# Fitting a nanobody to a Marinobacter conjugal transfer protein

How can a binder cover tryptophan, tyrosine and aliphatic side chains while also accommodating the charges and backbone groups around them? That is the problem at this largely helical site on a putative conjugal transfer protein from an unclassified Marinobacter. Nonpolar groups favor close packing, while polar groups need partners when they give up water.

The target sequence, possibly one domain of the protein, is: MLKTVTTALLMFTSMHVSADYPDCASEAAAEYSVPDKVFHALVLEAQANWEGKRNHHGPMGLYDLIIPIAADGVDAPESAVRSDPCVNYQAAAWWLMNQAGGNERDIWDAVATYYHGHKERDSYPMRDRVRAIYEQL

The starting nanobody (VHH) is: QVQLQESGGGLVQAGGSLRLSCAASGTTERFYFTGWYRQAPGKERELVAGIFSDGRKYYADSVKSRFTISRDNAKNTVYLQMNSLKPEDTAVYYCAAYFGPSGEDVYWGQGTQVTVSS

This is the structural model for those sequences.
């Protein structure tokens, strides 16, 4: 019984814990004034659902079509945004704060815009996933 | 059912102008971003210009000051005014639009050829 309970807790815990949060991700959050715990949750969501997805690049899984805009925003080559993990984190942080409006609005509204844009919706599942991760950190 | 239809391409001499149009149908929702991409033979597709739902605009360095993007919300149409055209602007130009930056609802036009002769 104790082993079974421990195994279930470990499986549940591993379902909520994913890849590490490297120093350059925290530095990118600081550079663009993202609350560190919010950016940590964004990184974990990206590693679970966006990294490695077709037409998505780097640890944040940045979508192909936004890469030129994000590269301009962080003053880096597009190739660096795609292939350098630390530049990829910078681009995501910049996008959240400057393009999705994190500097001007509630951070959770910015996270919603980061994934969903401005489309009127009945729900914001990717914002909600990030918020759930945030609450468990 | 969302469709994007490009028009306005053609053959033009260097220094000339063209106006591209991207008309959207099949939706009443405003796109988060509408952009013009181009691809020359043997080259990768590149973003040239775009306009966000809030009116902010993007231009690639290679086209700044020569190209102007605009939107007519009543016609659900985005325009690219291309002035002072150069032979290196020769490409197929594609309109693309999406409702959010995550890339799950992206729509593409069929492309329109722009050829700039010297």
């Amino acid at each position: 019984m104790l082993k079974t309970v421990t195994t279930a807790l470990l499986m549940f815990t591993s379902m909520h814990v994913s890849a590490d949060y490297p120093d350059c991700a925290s530095e990118a959050a600081a550079e663009y004034s993202v609350p560190d715990k919010v950016f940590h949750a964004l990184v974990l969501e990206a590693q679970a659902n966006w990294e490695g997805k077709r037409n998505h690049h780097g640890p944040m899984g940045l979508y192909d079509l936004i890469i030129p805009i994000a590269a301009d925003g962080v003053d880096a080559p597009e190739s660096a945004v795609r292939s350098d993990p630390c530049v990829n984190y910078q681009a995501a942080a910049w996008w959240l704060m400057n393009q999705a409006g994190g500097n001007e609005r509630d951070i959770w509204d910015a996270v919603a815009t980061y994934y969903h844009g401005h489309k009127e919706r009945d729900s914001y599942p990717m914002r909600d996933r990030v918020r759930a991760i945030y609450e468990q950190l | 059912q969302v469709q994007l239809q490009e028009s306005g391409g053609g053959l033009v001499q260097a220094g000339g102008s063209l106006r591209l149009s991207c008309a959207a149908s099949g939706t009443t929702e405003r796109f988060y971003f509408t952009g013009w991409y181009r691809q020359a033979p043997g080259k990768e597709r590149e973003l040239v210009a775009g306009i966000f739902s809030d009116g902010r605009k993007y231009y690639a360095d290679s086209v700044k000051s020569r190209f102007t993007i605009s939107r007519d919300n009543a016609k659900n149409t985005v325009y690219l005014q291309m002035n002072s055209l150069k032979p290196e602007d020769t490409a197929v130009y594609y309109c693309a639009a999406y409702f959010g930056p995550s890339g799950e609802d992206v729509y593409w036009g069929q492309g329109t050829q722009v050829t700039v002769s010297s």

All structures and binding changes here are a model's predictions, not experimental observations. Numbering is sequential along each chain. Each step makes substitutions in the baseline, the best nanobody so far, and is compared with it.

## Step 1: F52V

F52 in CDR2 rests against target I69, W95 and Q99. With valine, predicted binding is sharply reduced, and no reliable pose emerges. A short, branched side chain probably cannot span the surface that the ring covers.

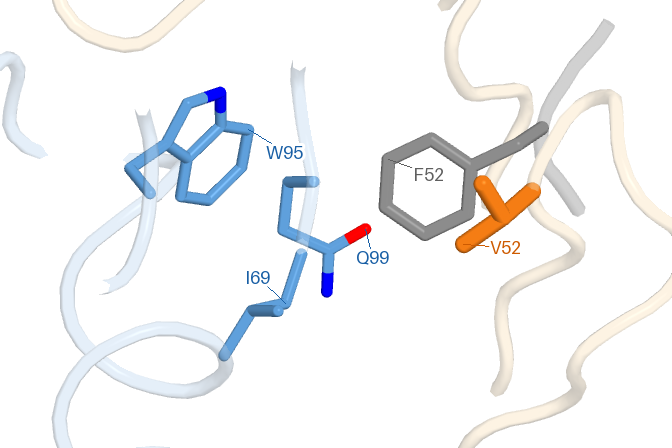
F52V beside target I69, W95 and Q99, with the old side chain in gray, the new one in orange and target residues in blue. Here and below, any dashes link polar atoms that lie close in one sampled model; the text counts only contacts that most of the models share.

## Step 2: E29Q/G103R

E29 in CDR1 grazes target K119 and E120, while G103 in CDR3 brushes target Y63. The pair scores far below the baseline, with no dependable placement. Losing a negative charge near the lysine or crowding the loop with arginine could each be responsible.

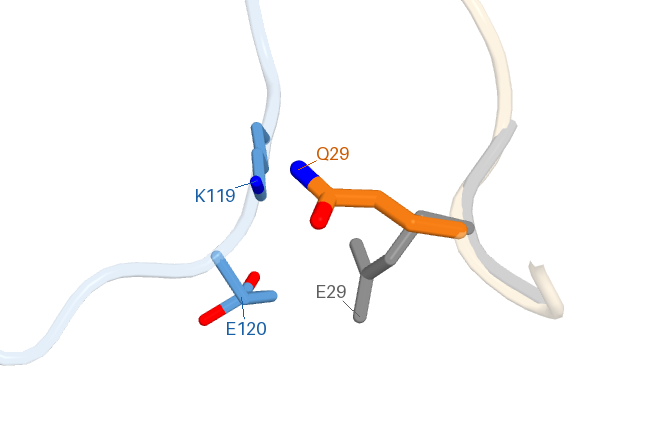
E29Q near target K119 and E120, with the variant laid onto the earlier design's pose.

## Step 3: F99W

F99 in CDR3 lies against target K119. The tryptophan variant is predicted to bind much more weakly, and its position is uncertain. Phenylalanine can cover lysine's hydrocarbon stem, and the larger indole may not fit the same space.

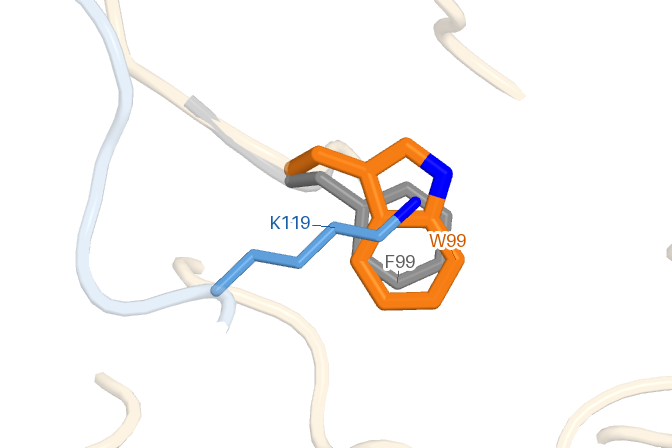
F99W beside target K119.

## Step 4: P101Y/G103D

P101 in CDR3 packs against target W95 and Y114, and G103 sits at the edge of target Y63. Predicted affinity is far lower, without a trustworthy pose. Proline and glycine both shape backbones, so replacing them may distort the loop.

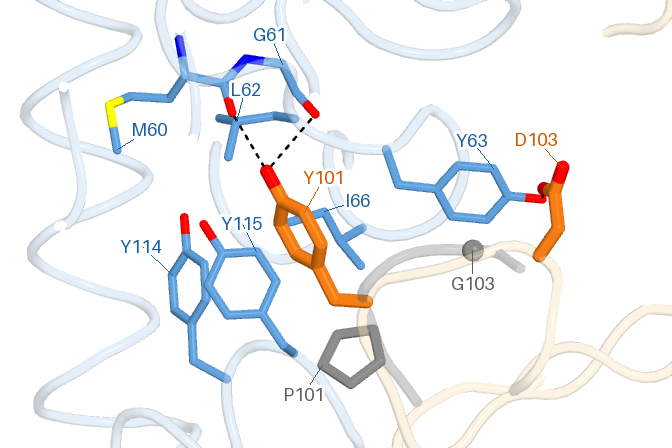
P101Y/G103D among target residues including Y63, I66, Y114 and Y115.

## Step 5: Y32V/P101L

Y32 in CDR1 contacts target W95, T113, G117 and H118, and P101 shares that tryptophan. This variant scores well below the baseline and cannot be placed with confidence. Changing two partners of target W95 may undo the packing around it.

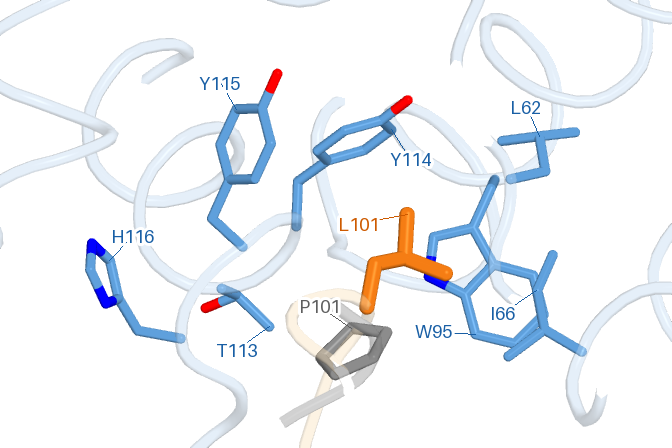
P101L among target residues including W95, Y114 and Y115.

## Step 6: K57T

K57 in CDR2 has no lasting contact with the target. With threonine, predicted binding is improved, and K57T enters the baseline. The new residue makes no steady contact either, so any explanation is indirect: threonine favors β-strands and might stabilize its neighbors.

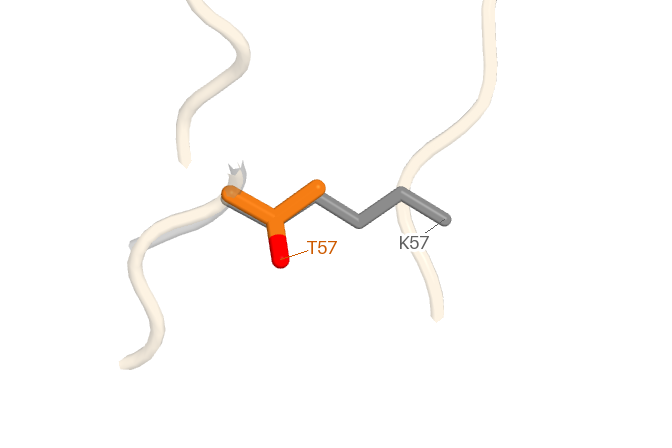
K57T, with no target residue close enough to be drawn.

## Step 7: V106I

V106 in CDR3 leans on target Y63. Isoleucine adds just one carbon, yet predicted affinity is much lower. The Y63 contact survives, and binder D105 gains a salt bridge to target R121. However, binder F52 loses target Q99, and binder R56 loses its hydrogen bonds to the backbone of target N98 and Q99. The extra bulk may nudge the nanobody enough to loosen CDR2.

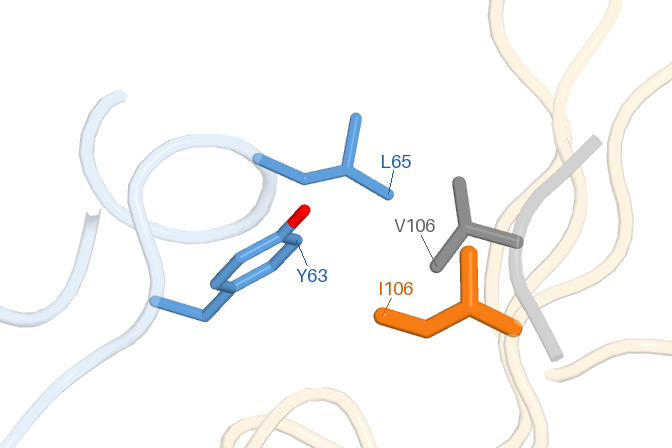
V106I beside target Y63 and L65.

## Step 8: Y32T/E104I

Y32 covers target W95, G117 and H118, while E104 in CDR3 only skims target M126. Predicted binding is greatly reduced, and the model finds no convincing arrangement. Losing the ring is a plausible cause, though removing the glutamate could also matter.

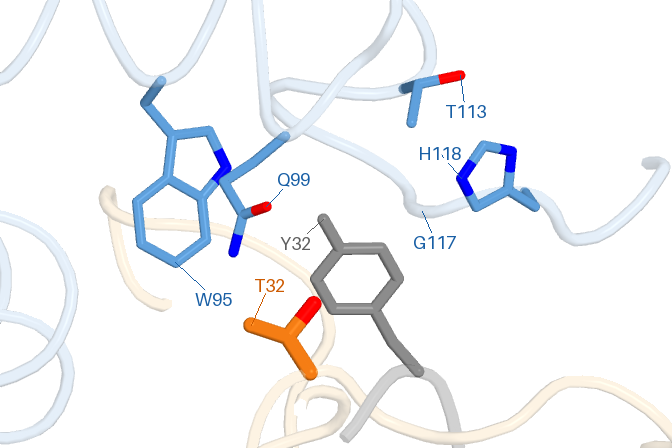
Y32T among target residues including W95, G117 and H118.

## Step 9: Y32R/F99Y

These substitutions replace the rings that meet target W95, G117 and H118 (binder Y32) and target K119 (binder F99). The variant scores far below the baseline, with its pose unresolved. Flexible, charged arginine may be a poor stand-in for tyrosine, but the added hydroxyl at position 99 is not tested alone.

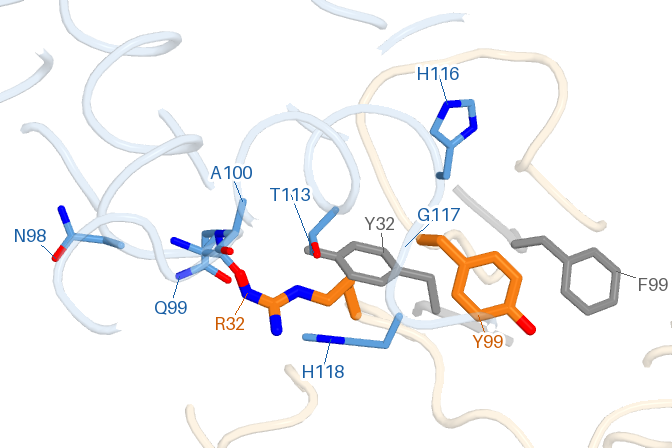
Y32R/F99Y near target residues including H116, G117 and H118.

## Step 10: R30I/R56K

R30 in CDR1 makes no steady target contact, whereas R56 in CDR2 hydrogen-bonds to the backbone of target N98 and Q99. The pair is predicted to bind more tightly, and both substitutions are carried forward. I30 also lacks a steady contact, K56 only grazes those two target residues, and binder S53 gains a hydrogen bond to target H118. That bond may contribute, but neither substitution can be credited individually.

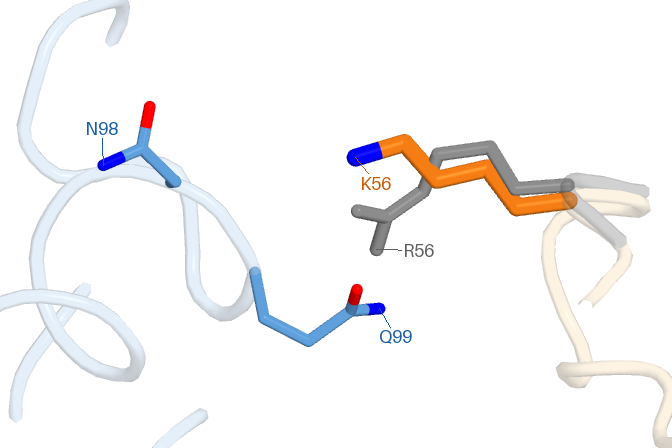
R56K beside target N98 and Q99.

## Step 11: G100N

G100 in CDR3 lightly touches target Y115, H116 and G117. With asparagine, predicted binding is essentially unchanged, so the baseline keeps glycine. N100 skims target Y115, H116 and R121, while binder P101 loses target W95. There seems to be room for a small neutral side chain, but little to gain from it.

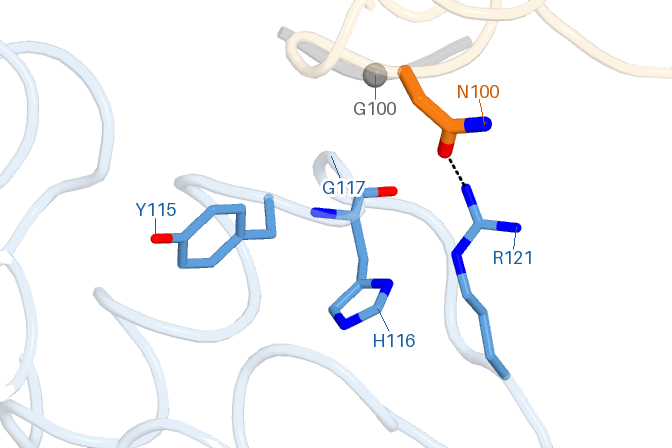
G100N near target Y115, H116, G117 and R121.

## Step 12: P101L

P101, which packs against target W95 and Y114, now changes to leucine on its own. Predicted affinity is lower. L101 meets target Y63, Y114 and Y115 and forms a backbone hydrogen bond with Y115, while binder V106 reaches target L65. But position 101 no longer packs on target W95, and binder S102 loses its backbone hydrogen bond to target H56. The new contacts apparently do not repay the loss of proline's fit and rigidity.

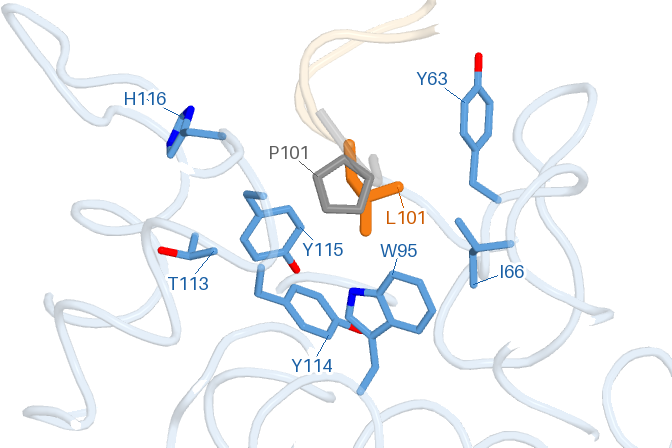
P101L among target residues including Y63, W95, Y114 and Y115.

## Step 13: K56R/Y98M

K56 makes only glancing contact with target N98 and Q99, and Y98 in CDR3 rests on target L65 and I66. This variant scores far above the baseline and replaces it. The restored R56 hydrogen-bonds to the backbone of target N98 and Q99, and also to the Q99 side chain. M98 packs on target L65, while binder E104 gains packing on target W50 and a salt bridge to target K53. Arginine's hydrogen bonds and methionine's flexibility may both help, but their shares are unknown.

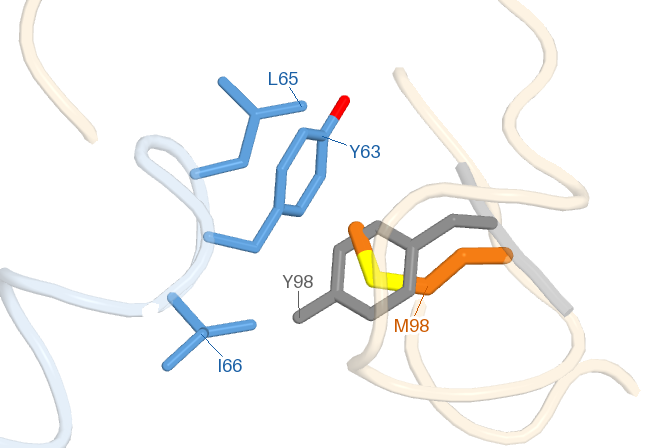
Y98M beside target Y63, L65 and I66.

## Step 14: M98F/G100D

M98 sits on target L65, and G100 brushes target Y115, H116 and G117. Predicted binding is strongly reduced. F98 packs on target I66 instead, and D100 forms a salt bridge with target R121. Binder D54 and P101 gain contacts, but binder Y32, Y58 and F99 lose target W95, P68 and K119, respectively. The salt bridge seems unable to offset this rearranged packing, which either substitution could cause.

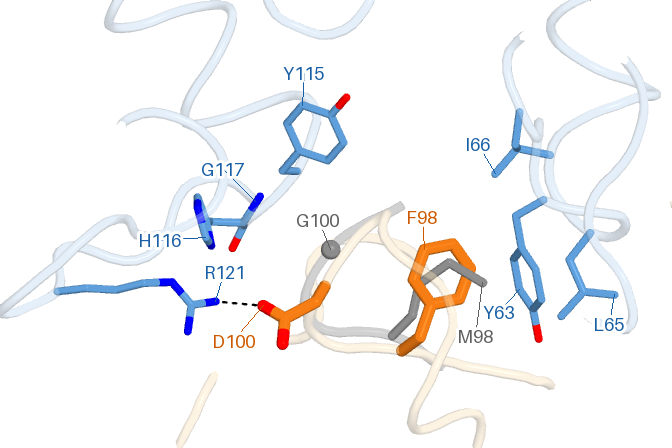
M98F/G100D among target residues including L65, I66 and R121.

## Step 15: Y32G/V106A

Both substitutions trim side chains: Y32 from its place on target W95, G117 and H118, and V106 from target Y63. The variant is predicted to bind far more weakly. G32 has no steady contact, A106 still meets target Y63, and the pose shifts. Binder F99 slides from target K119 to H116 and G117, and binder S102 loses target W50 and H56. The missing tyrosine may be an anchor, although alanine's effect is not separated.

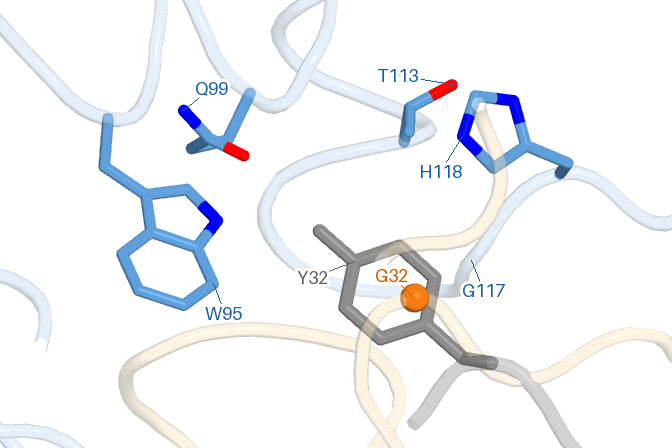
Y32G near target residues including W95, G117 and H118.

## Step 16: F52L

F52 still spans target I69, W95 and Q99. With leucine, predicted affinity is much lower. L52 retains only target Q99. Binder Y32 gains a hydrogen bond to target W95, but binder M98 moves from target L65 to Y63 and I66, and binder E29 loses a salt bridge to target K119. Together with the valine result, this suggests that the ring's shape matters beyond its hydrophobicity.

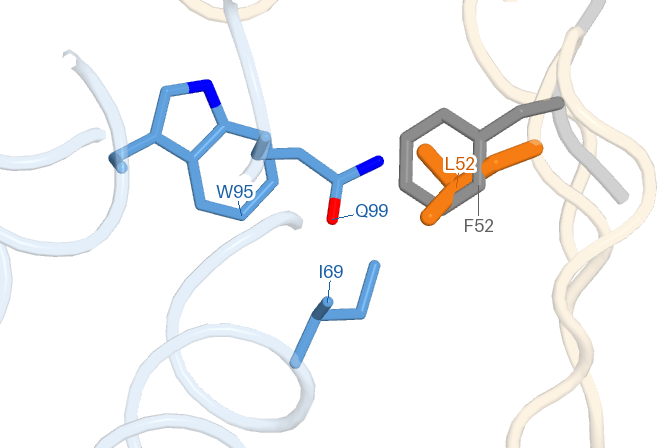
F52L beside target I69, W95 and Q99.

## What the predictions favor at this site

The best design comes from step 13 and carries R30I/K57T/Y98M, with R56 restored. It scores far above the starting nanobody, and its interface is predicted with confidence.

Its sequence is: QVQLQESGGGLVQAGGSLRLSCAASGTTEIFYFTGWYRQAPGKERELVAGIFSDGRTYYADSVKSRFTISRDNAKNTVYLQMNSLKPEDTAVYYCAAMFGPSGEDVYWGQGTQVTVSS

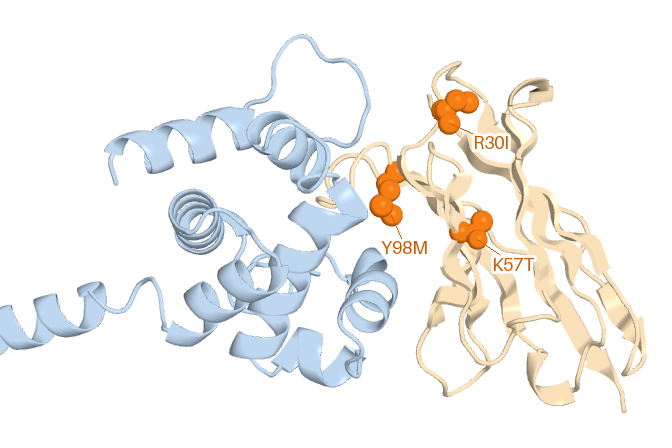
The final complex, with the target in pale blue, the binder in pale orange and side chains that differ from the start as orange spheres.

The predictions favor surrounding target W95 with binder F52, Y32 and P101. Single substitutions support phenylalanine at 52 and proline at 101, while the case for tyrosine at 32 rests on paired changes. Binder F99 suits target K119, and compact V106 suits target Y63.

The nonpolar stretch of target L65, P68 and I69 is covered by binder F33, Y37, L47, Y58, M98 and W108. Of these, only position 98 is varied, and the best design has a flexible methionine there.

Polar contacts complete the modelled interface. Binder R56 and S102 hydrogen-bond to the target backbone, and binder E29, E104 and D105 pair with target K119, K53 and R121, respectively. Positions 30 and 57, which make no steady contact, accept uncharged residues.

The predictions argue against shrinking the rings at 32 and 52, enlarging 99 or 106, and replacing the proline at 101. They also disfavor gaining a salt bridge at the expense of established packing.